The target is a bacterial protein containing a Nudix hydrolase domain. Its sequence is: MAEQADGRRFGAYGMVLAPEGIVFIEKPGKGRGLEFPGGHGEPEDDSLEECFERELNEETGVHVAPENMRLIDKPRVLPTHTSGIFLAQIARLPKTLKKQNEDEAGRVTEIVHVLTLKKVRSMRSRIFPPHLRYLDMALKMLDLSKFEKN

The site spans strands, nearby loops and a helical segment, and is addressed by a 94-residue minibinder with this starting sequence: GEALRLAVLDEFAEANPDLSGEELLVEAWAYWKRWAKENGRSLPKKRGLQYYFVTQFVARRIRERNPDREDADELIEALLMLDEDDFDDDFDED

In silico complex, binder last:
């Protein structure tokens, strides 16, 4: 039996794809490479989608409404946690895209990277492996969609 | 180095064959921290690297013990998508 309010924590992350490239976050203190934007759920989040909407905006300045997100695959569920990873295609990155975030002491906590598909291919070893797998899944979804148009 | 770290985790897992998945991850990580303290050995400085190392170890064991299990990939991905902040970072008891 699963109930979010009863102690199962949650997190949401997402691949933001724009003509400029794919948005990644580097967290210097974490040591696991480039990640999709996202984070842990908070009490105000009513869904994985709202969690990702909030985290994406806080980390990058990008806004994507929940109805414009698509789960790449079904959420991953453990006895204590639920995690979801979304795909969000957008027409362009905002001019107000953040470059980085800092803590109260002025230390950089997050660095925003935008990587073209070409750059992603050359930097695969720098990408957090679970998110890299989701990236590959998302690209297949998009290729299949293009094929089905014909 | 990494060989010693793997040997410590292997020894723990072999001594606790009923632990698996998330439970093995938590208990093996706690054991590794205690072992390092008791033996004057260092851990990776960043908690995220410690977590990642232990989750890779657990993922390998899931594969080894369940080579044909179709949901093994989902279980491994679910564990890997967590991070050090999803778990208590100490084992002190009040």
């Amino acid at each position: 039996m699963a109930e979010q309010a009863d102690g199962r924590r949650f997190g949401a992350y997402g691949m933001v794809l724009a003509p400029e490239g794919i948005v990644f976050i580097e967290k210097p203190g974490k040591g696991r490479g480039l990640e999709f934007p996202g984070g842990h759920g908070e009490p105000e989040d009513d869904s994985l989608e709202e969690c990702f909407e909030r985290e994406l905006n806080e980390e990058t300045g990008v806004h994507v409404a929940p109805e414009n997100m698509r789960l790449i695959d079904k959420p991953r569920v453990l006895p204590t946690h639920t995690s979801g990873i979304f795909l969000a295609q957008i027409a362009r990155l905002p001019k107000t895209l953040k470059k980085q975030n800092e803590d109260e002491a002025g230390r950089v906590t997050e660095i925003v990277h935008v990587l073209t598909l070409k750059k992603v291919r050359s930097m695969r070893s720098r990408i957090f492996p679970p998110h890299l797998r989701y990236l590959d899944m998302a690209l297949k979804m998009l290729d299949l969609s293009k094929f089905e148009k014909n | 180095g990494e060989a010693l770290r793997l040997a410590v985790l292997d020894e723990f897992a072999e001594a606790n064959p009923d632990l698996s998945g998330e439970e093995l991850l938590v208990e093996a990580w706690a054991y590794w921290k205690r072992w390092a303290k008791e033996n004057g050995r260092s851990l990776p400085k960043k908690r995220g690297l410690q977590y990642y190392f232990v989750t890779q170890f657990v993922a390998r064991r899931i594969r080894e013990r369940n080579p044909d299990r179709e949901d093994a990939d989902e279980l491994i991905e679910a564990l890997l998508m967590l991070d050090e902040d999803d778990f208590d970072d100490d084992f002190d008891e009040d």

The target's strands present basic R76 alongside L78, H81 and I85. Target F128, P129 and P130 form a nonpolar patch near another arginine, R133, and a loop carries G29, K30, G31 and R32. The starting binder meets this surface mainly through helix 4 and the loop after it. All structures and effects described here come from computational prediction, and binding has not been measured. Edits always refer to the binder, and each mutant is compared with the current lead, initially the starting design.

With E77G+A78Y, the modelled interaction gets much weaker. In helix 4, binder E77 forms salt bridges with target R76 and R133, while A78 rests against target R76 and L78. The mutant cannot be placed reliably. Glycine removes the charge and may loosen the helix, and tyrosine may be too large for the alanine's space, but the two effects cannot be separated.

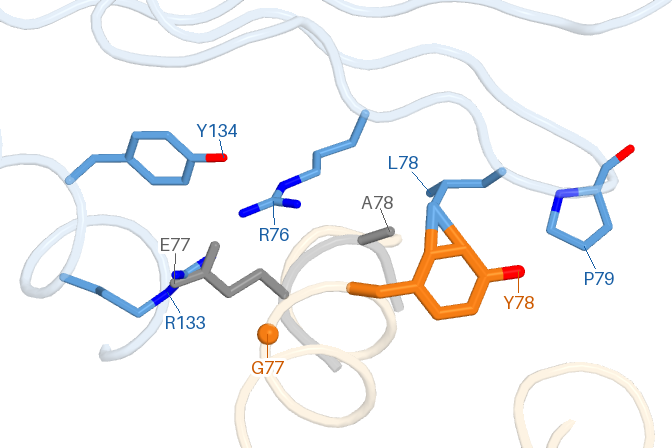
E77G+A78Y near target R76, L78 and R133, with old side chains in gray, new ones in orange and target residues in blue. Each close-up shows one of several predicted models, with close polar atoms joined by dashes; some don't hold up in repeat predictions, and the text doesn't count them.

The predicted effect of E77D+L80M is positive, and this mutant becomes the current lead. The shorter aspartate keeps both arginine salt bridges and lies against target R76 and P130. Where the leucine meets only target P130, the methionine also reaches F128 and P129, and its backbone hydrogen-bonds to target R32. Wider nonpolar coverage, a better-seated acid or both could account for the gain.

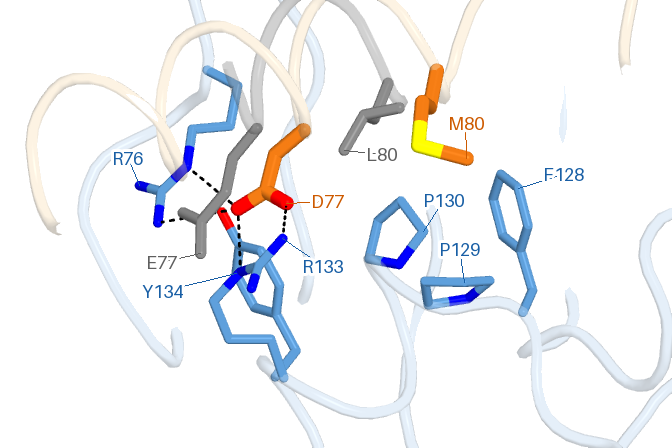
E77D+L80M with target R76, F128, P129, P130 and R133.

L49K+Y51A makes the modelled interaction stronger, and both edits are carried forward. In helix 3, binder L49 only grazes the target's G29–G31 loop, whereas the lysine settles against G31. Position 51 has no lasting target contact before or after. Lysine may suit this loop better than a wholly nonpolar side chain, although the contacts explain little of the gain.

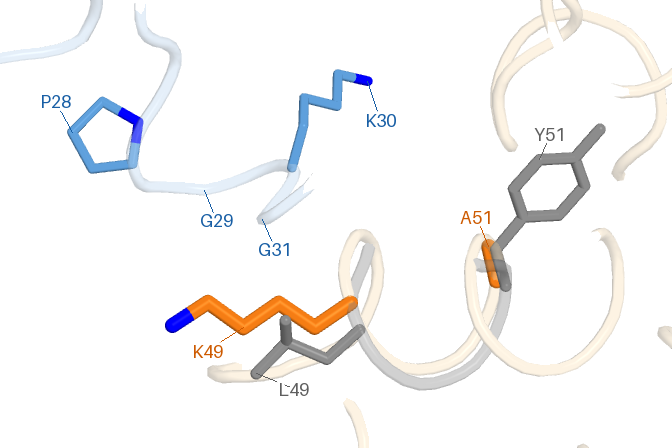
L49K+Y51A beside the target loop from P28 to G31.

For E74F+D77L, the predicted effect is strongly negative. In the current lead, binder E74 pairs with target K74 and leans on R76, despite the like charge of target D73 nearby, and binder D77 pairs with target R133. The mutant has no dependable docked position, plausibly because two hydrophobic side chains cannot replace acids facing a basic surface.

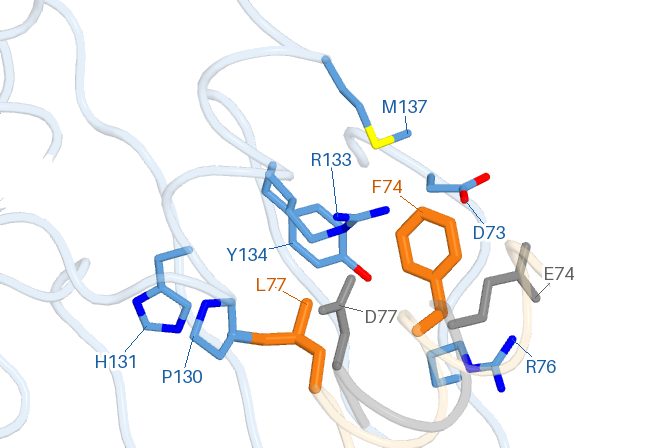
E74F+D77L with target D73, R76, P130 and R133.

The modelled interaction gets weaker with E22H+G48H. In helix 2, histidine 22 keeps a hydrogen bond to target T80 but loses the glutamate's bond to the T80 backbone and its contact with target P79. Histidine 48 adds hydrogen bonds to the backbone of target G29 and K30, which the glycine hardly reaches. However, binder K49 loses target G31, and binder Y52 loses target R32 and F128, suggesting that the new bonds come at the expense of neighbouring packing.

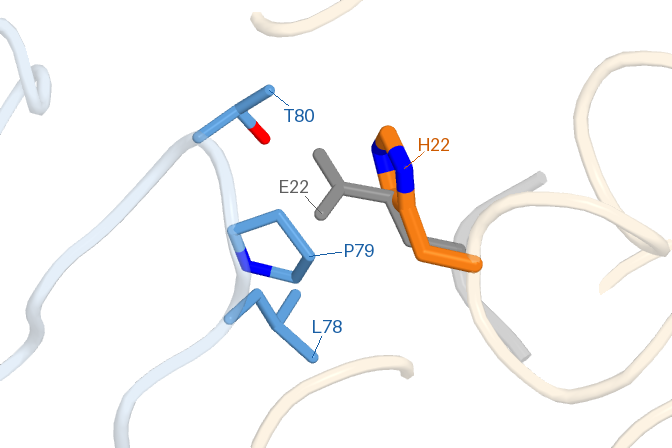
E22H beside target L78, P79 and T80.

E74M+E84Y has a large negative predicted effect. Binder E74 and E84 form salt bridges with target K74 and K30, respectively, and neither replacement is charged. No trustworthy complex emerges, so the loss of these lysine pairings is only a likely explanation.

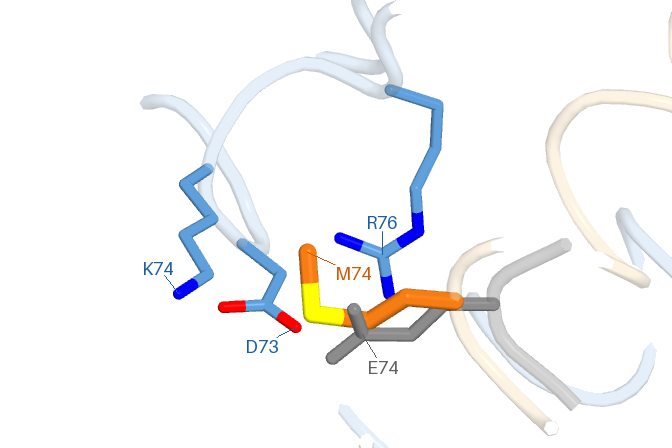
E74M with target D73, K74 and R76.

With E74A+D77L, the modelled interaction becomes far weaker. The acids that pair with target K74 and R133 are again removed, and the binder's placement is uncertain. Small alanine fares like bulky phenylalanine at position 74, which points to lost charge or the shared D77L edit more than to crowding at 74.

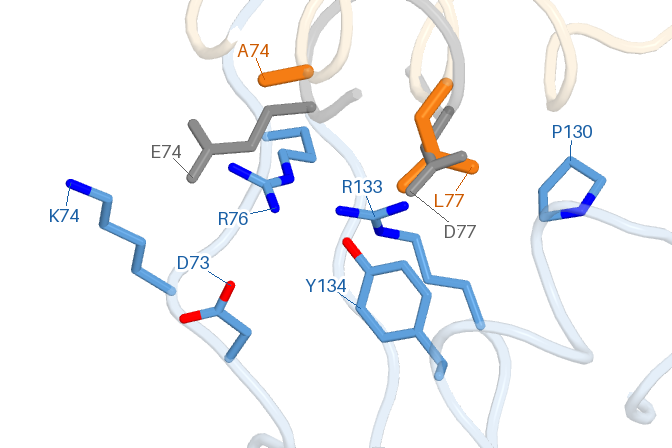
E74A+D77L with target K74, R76, P130 and R133.

E22L+D89E has a positive predicted effect and gives the new current lead. Leucine 22 touches target T80 without the glutamate's hydrogen bonds, and binder residue 89 makes no persistent contact in either form. Elsewhere, binder K46 gains contact with target G29 and binder D77 with target R76, while binder D86 loses a backbone hydrogen bond to target R9. The bonds to T80 thus appear dispensable, and the benefit may come from a small shift in seating.

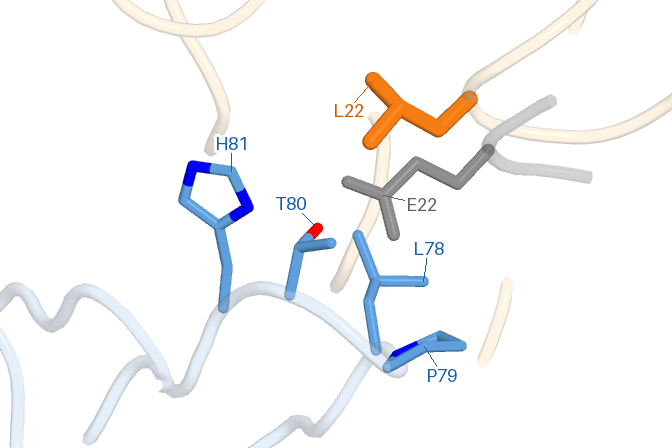
E22L near target L78, P79, T80 and H81.

K46S+E74D leaves the modelled interaction essentially unchanged and is not retained. Serine replaces the lysine's packing against target G29 with a hydrogen bond to its backbone. Aspartate 74 trades the salt bridge to target K74 for bridges to target R76 and R133, suggesting that an acid here can use different basic partners.

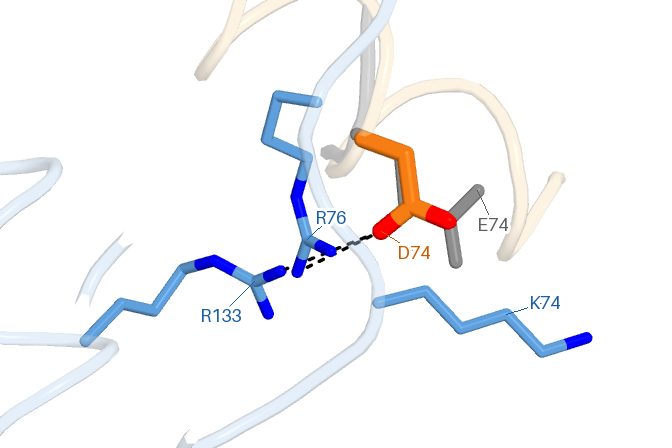
E74D among target K74, R76 and R133.

The predicted effect of E74D+D77E is strongly negative. In the current lead, binder E74 pairs with target K74, while binder D77 bridges target R76 and R133 and sits against P130. The mutant preserves both charges yet has no well-defined binding mode. Because E74D is tolerated alongside K46S, the longer side chain at 77 is the more likely cause.

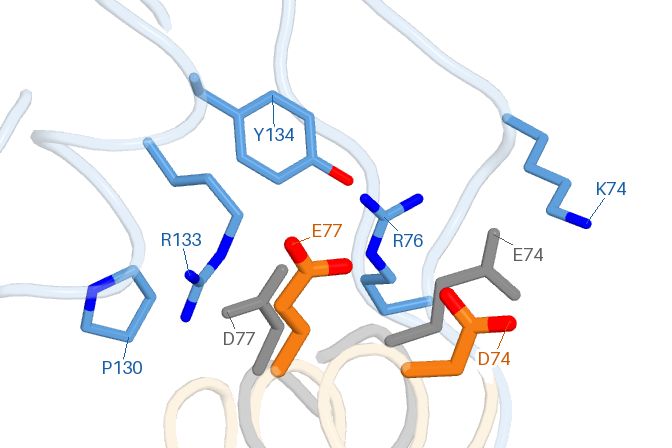
E74D+D77E laid onto the current lead's pose, with target K74, R76, P130 and R133.

For L22F+D94N, the predicted effect is neutral, and the current lead stays. Phenylalanine gives up the leucine's contact with target T80 and only brushes target H81, while binder residue 94 has no stable contact either way. Packing at position 22 therefore seems to contribute little, although new contacts of binder M81 with target F128 and binder D83 with target K30 may compensate.

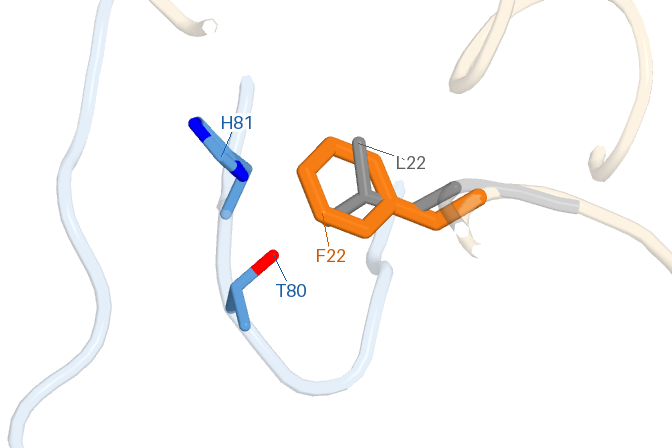
L22F beside target T80 and H81.

D77Q+E84K makes the modelled interaction much weaker. Glutamine can hydrogen-bond but lacks the charge that pairs binder D77 with target R76 and R133. Lysine 84 puts a positive charge where the glutamate pairs with target K30. Either edit could explain why the mutant cannot be docked with confidence.

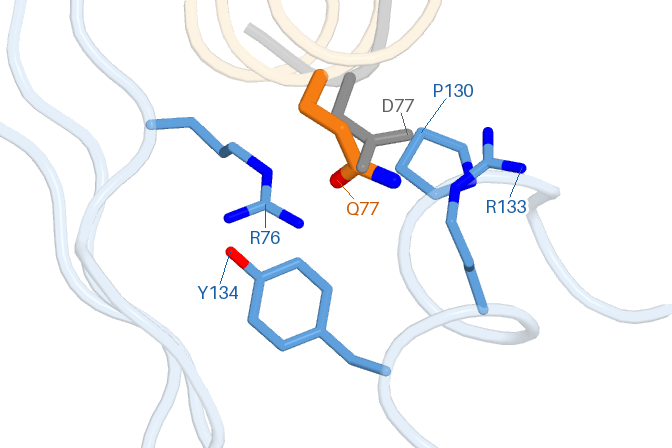
D77Q laid onto the current lead's pose, with target R76, P130, R133 and Y134.

A large negative predicted effect follows from K49S+L82E. Binder K49 contacts target G31 and shares a backbone hydrogen bond with G29. Binder L82 nestles against target L78 and H81, with its backbone bonded to target R32. The mutant's geometry is unresolved. A charge in the leucine's partly nonpolar setting is probably costly, though shortening residue 49 may also matter.

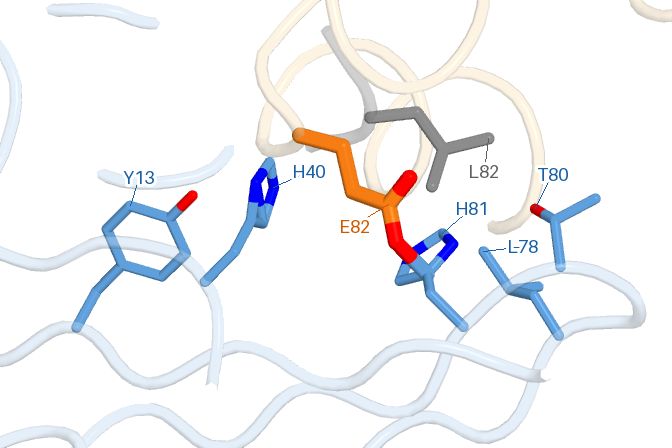
L82E with target Y13, H40, L78 and H81.

The modelled interaction gets far weaker with K46N+D77E. Asparagine keeps the lysine's contact with target G29. Glutamate retains both arginine salt bridges but no longer lies against target R76 or P130, and binder D73 loses its packing against target R133. Together with E74D+D77E, this suggests that close fit at 77 matters as well as charge, although D77E is never tested alone.

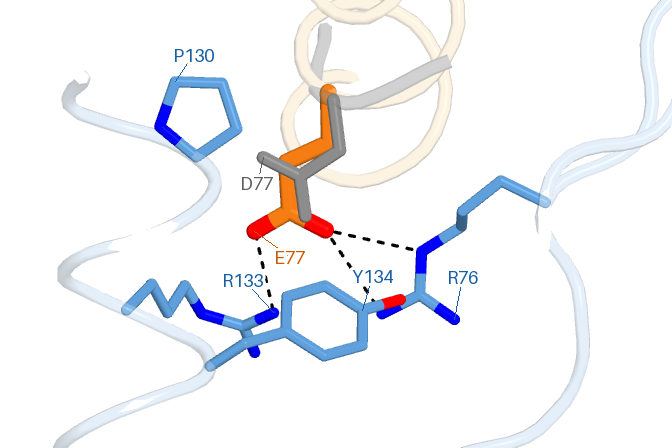
D77E with target R76, P130, R133 and Y134.

For Y52A+D83Q, the predicted effect is strongly negative. Binder Y52 spreads across target G31, R32 and F128, and binder D83 forms a salt bridge with target K30. The mutant lacks both the ring and the charge, and no reliable arrangement is found. Either loss could be responsible.

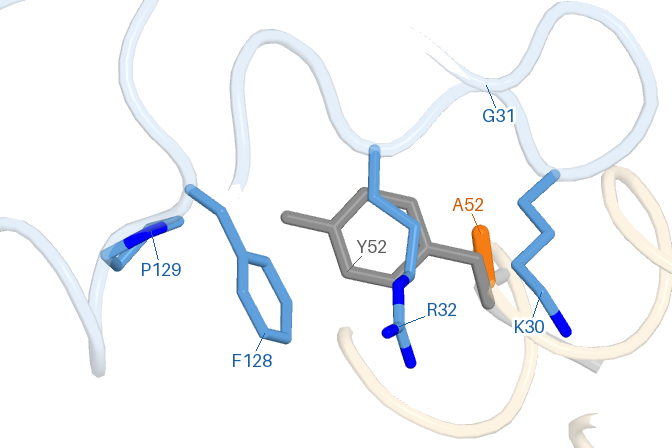
Y52A laid onto the current lead's pose, with target K30, G31, R32 and F128.

The best design overall carries E22L+L49K+Y51A+E77D+L80M+D89E. Its modelled interaction is much stronger than that of the starting design, and its interface is predicted with confidence. Its sequence is: GEALRLAVLDEFAEANPDLSGLELLVEAWAYWKRWAKENGRSLPKKRGKQAYFVTQFVARRIRERNPDREDADELIDALMMLDEDDFDEDFDED

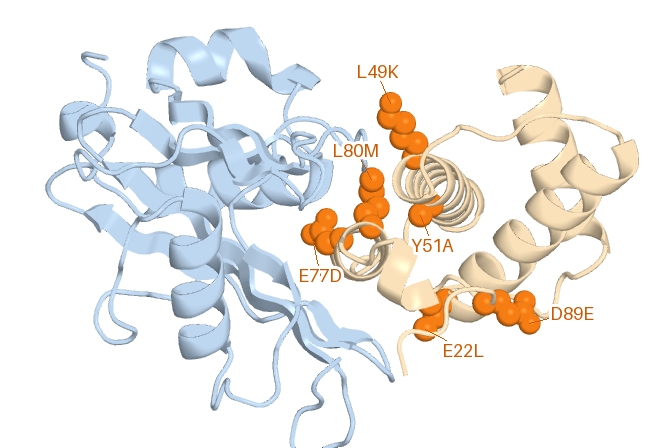
The final complex, with the target in pale blue, the binder in pale orange and side chains that differ from the start as orange spheres.

Against this target, the predictions favor a binder whose helix 4 and following loop combine acids with close nonpolar packing. Since all edits come in pairs, the preferences at single positions are inferred. The best supported is aspartate at binder position 77, pairing with target R76 and R133 while fitting against P130. Position 74 appears to accept either acid, and acids at 83 and 84 face target K30. Among the binder's nonpolar residues, M80 covers target F128–P130, M81 reaches target I85, and small A78 and aliphatic L82 sit against target L78. From helix 3, K49 and aromatic Y52 cover the target loop around G31, while position 22 in helix 2 accepts leucine or phenylalanine. The predictions disfavor mutants that neutralize or reverse the interface acids, lengthen residue 77, add bulk at 48 or 78, place a charge at 82 or remove the ring at 52.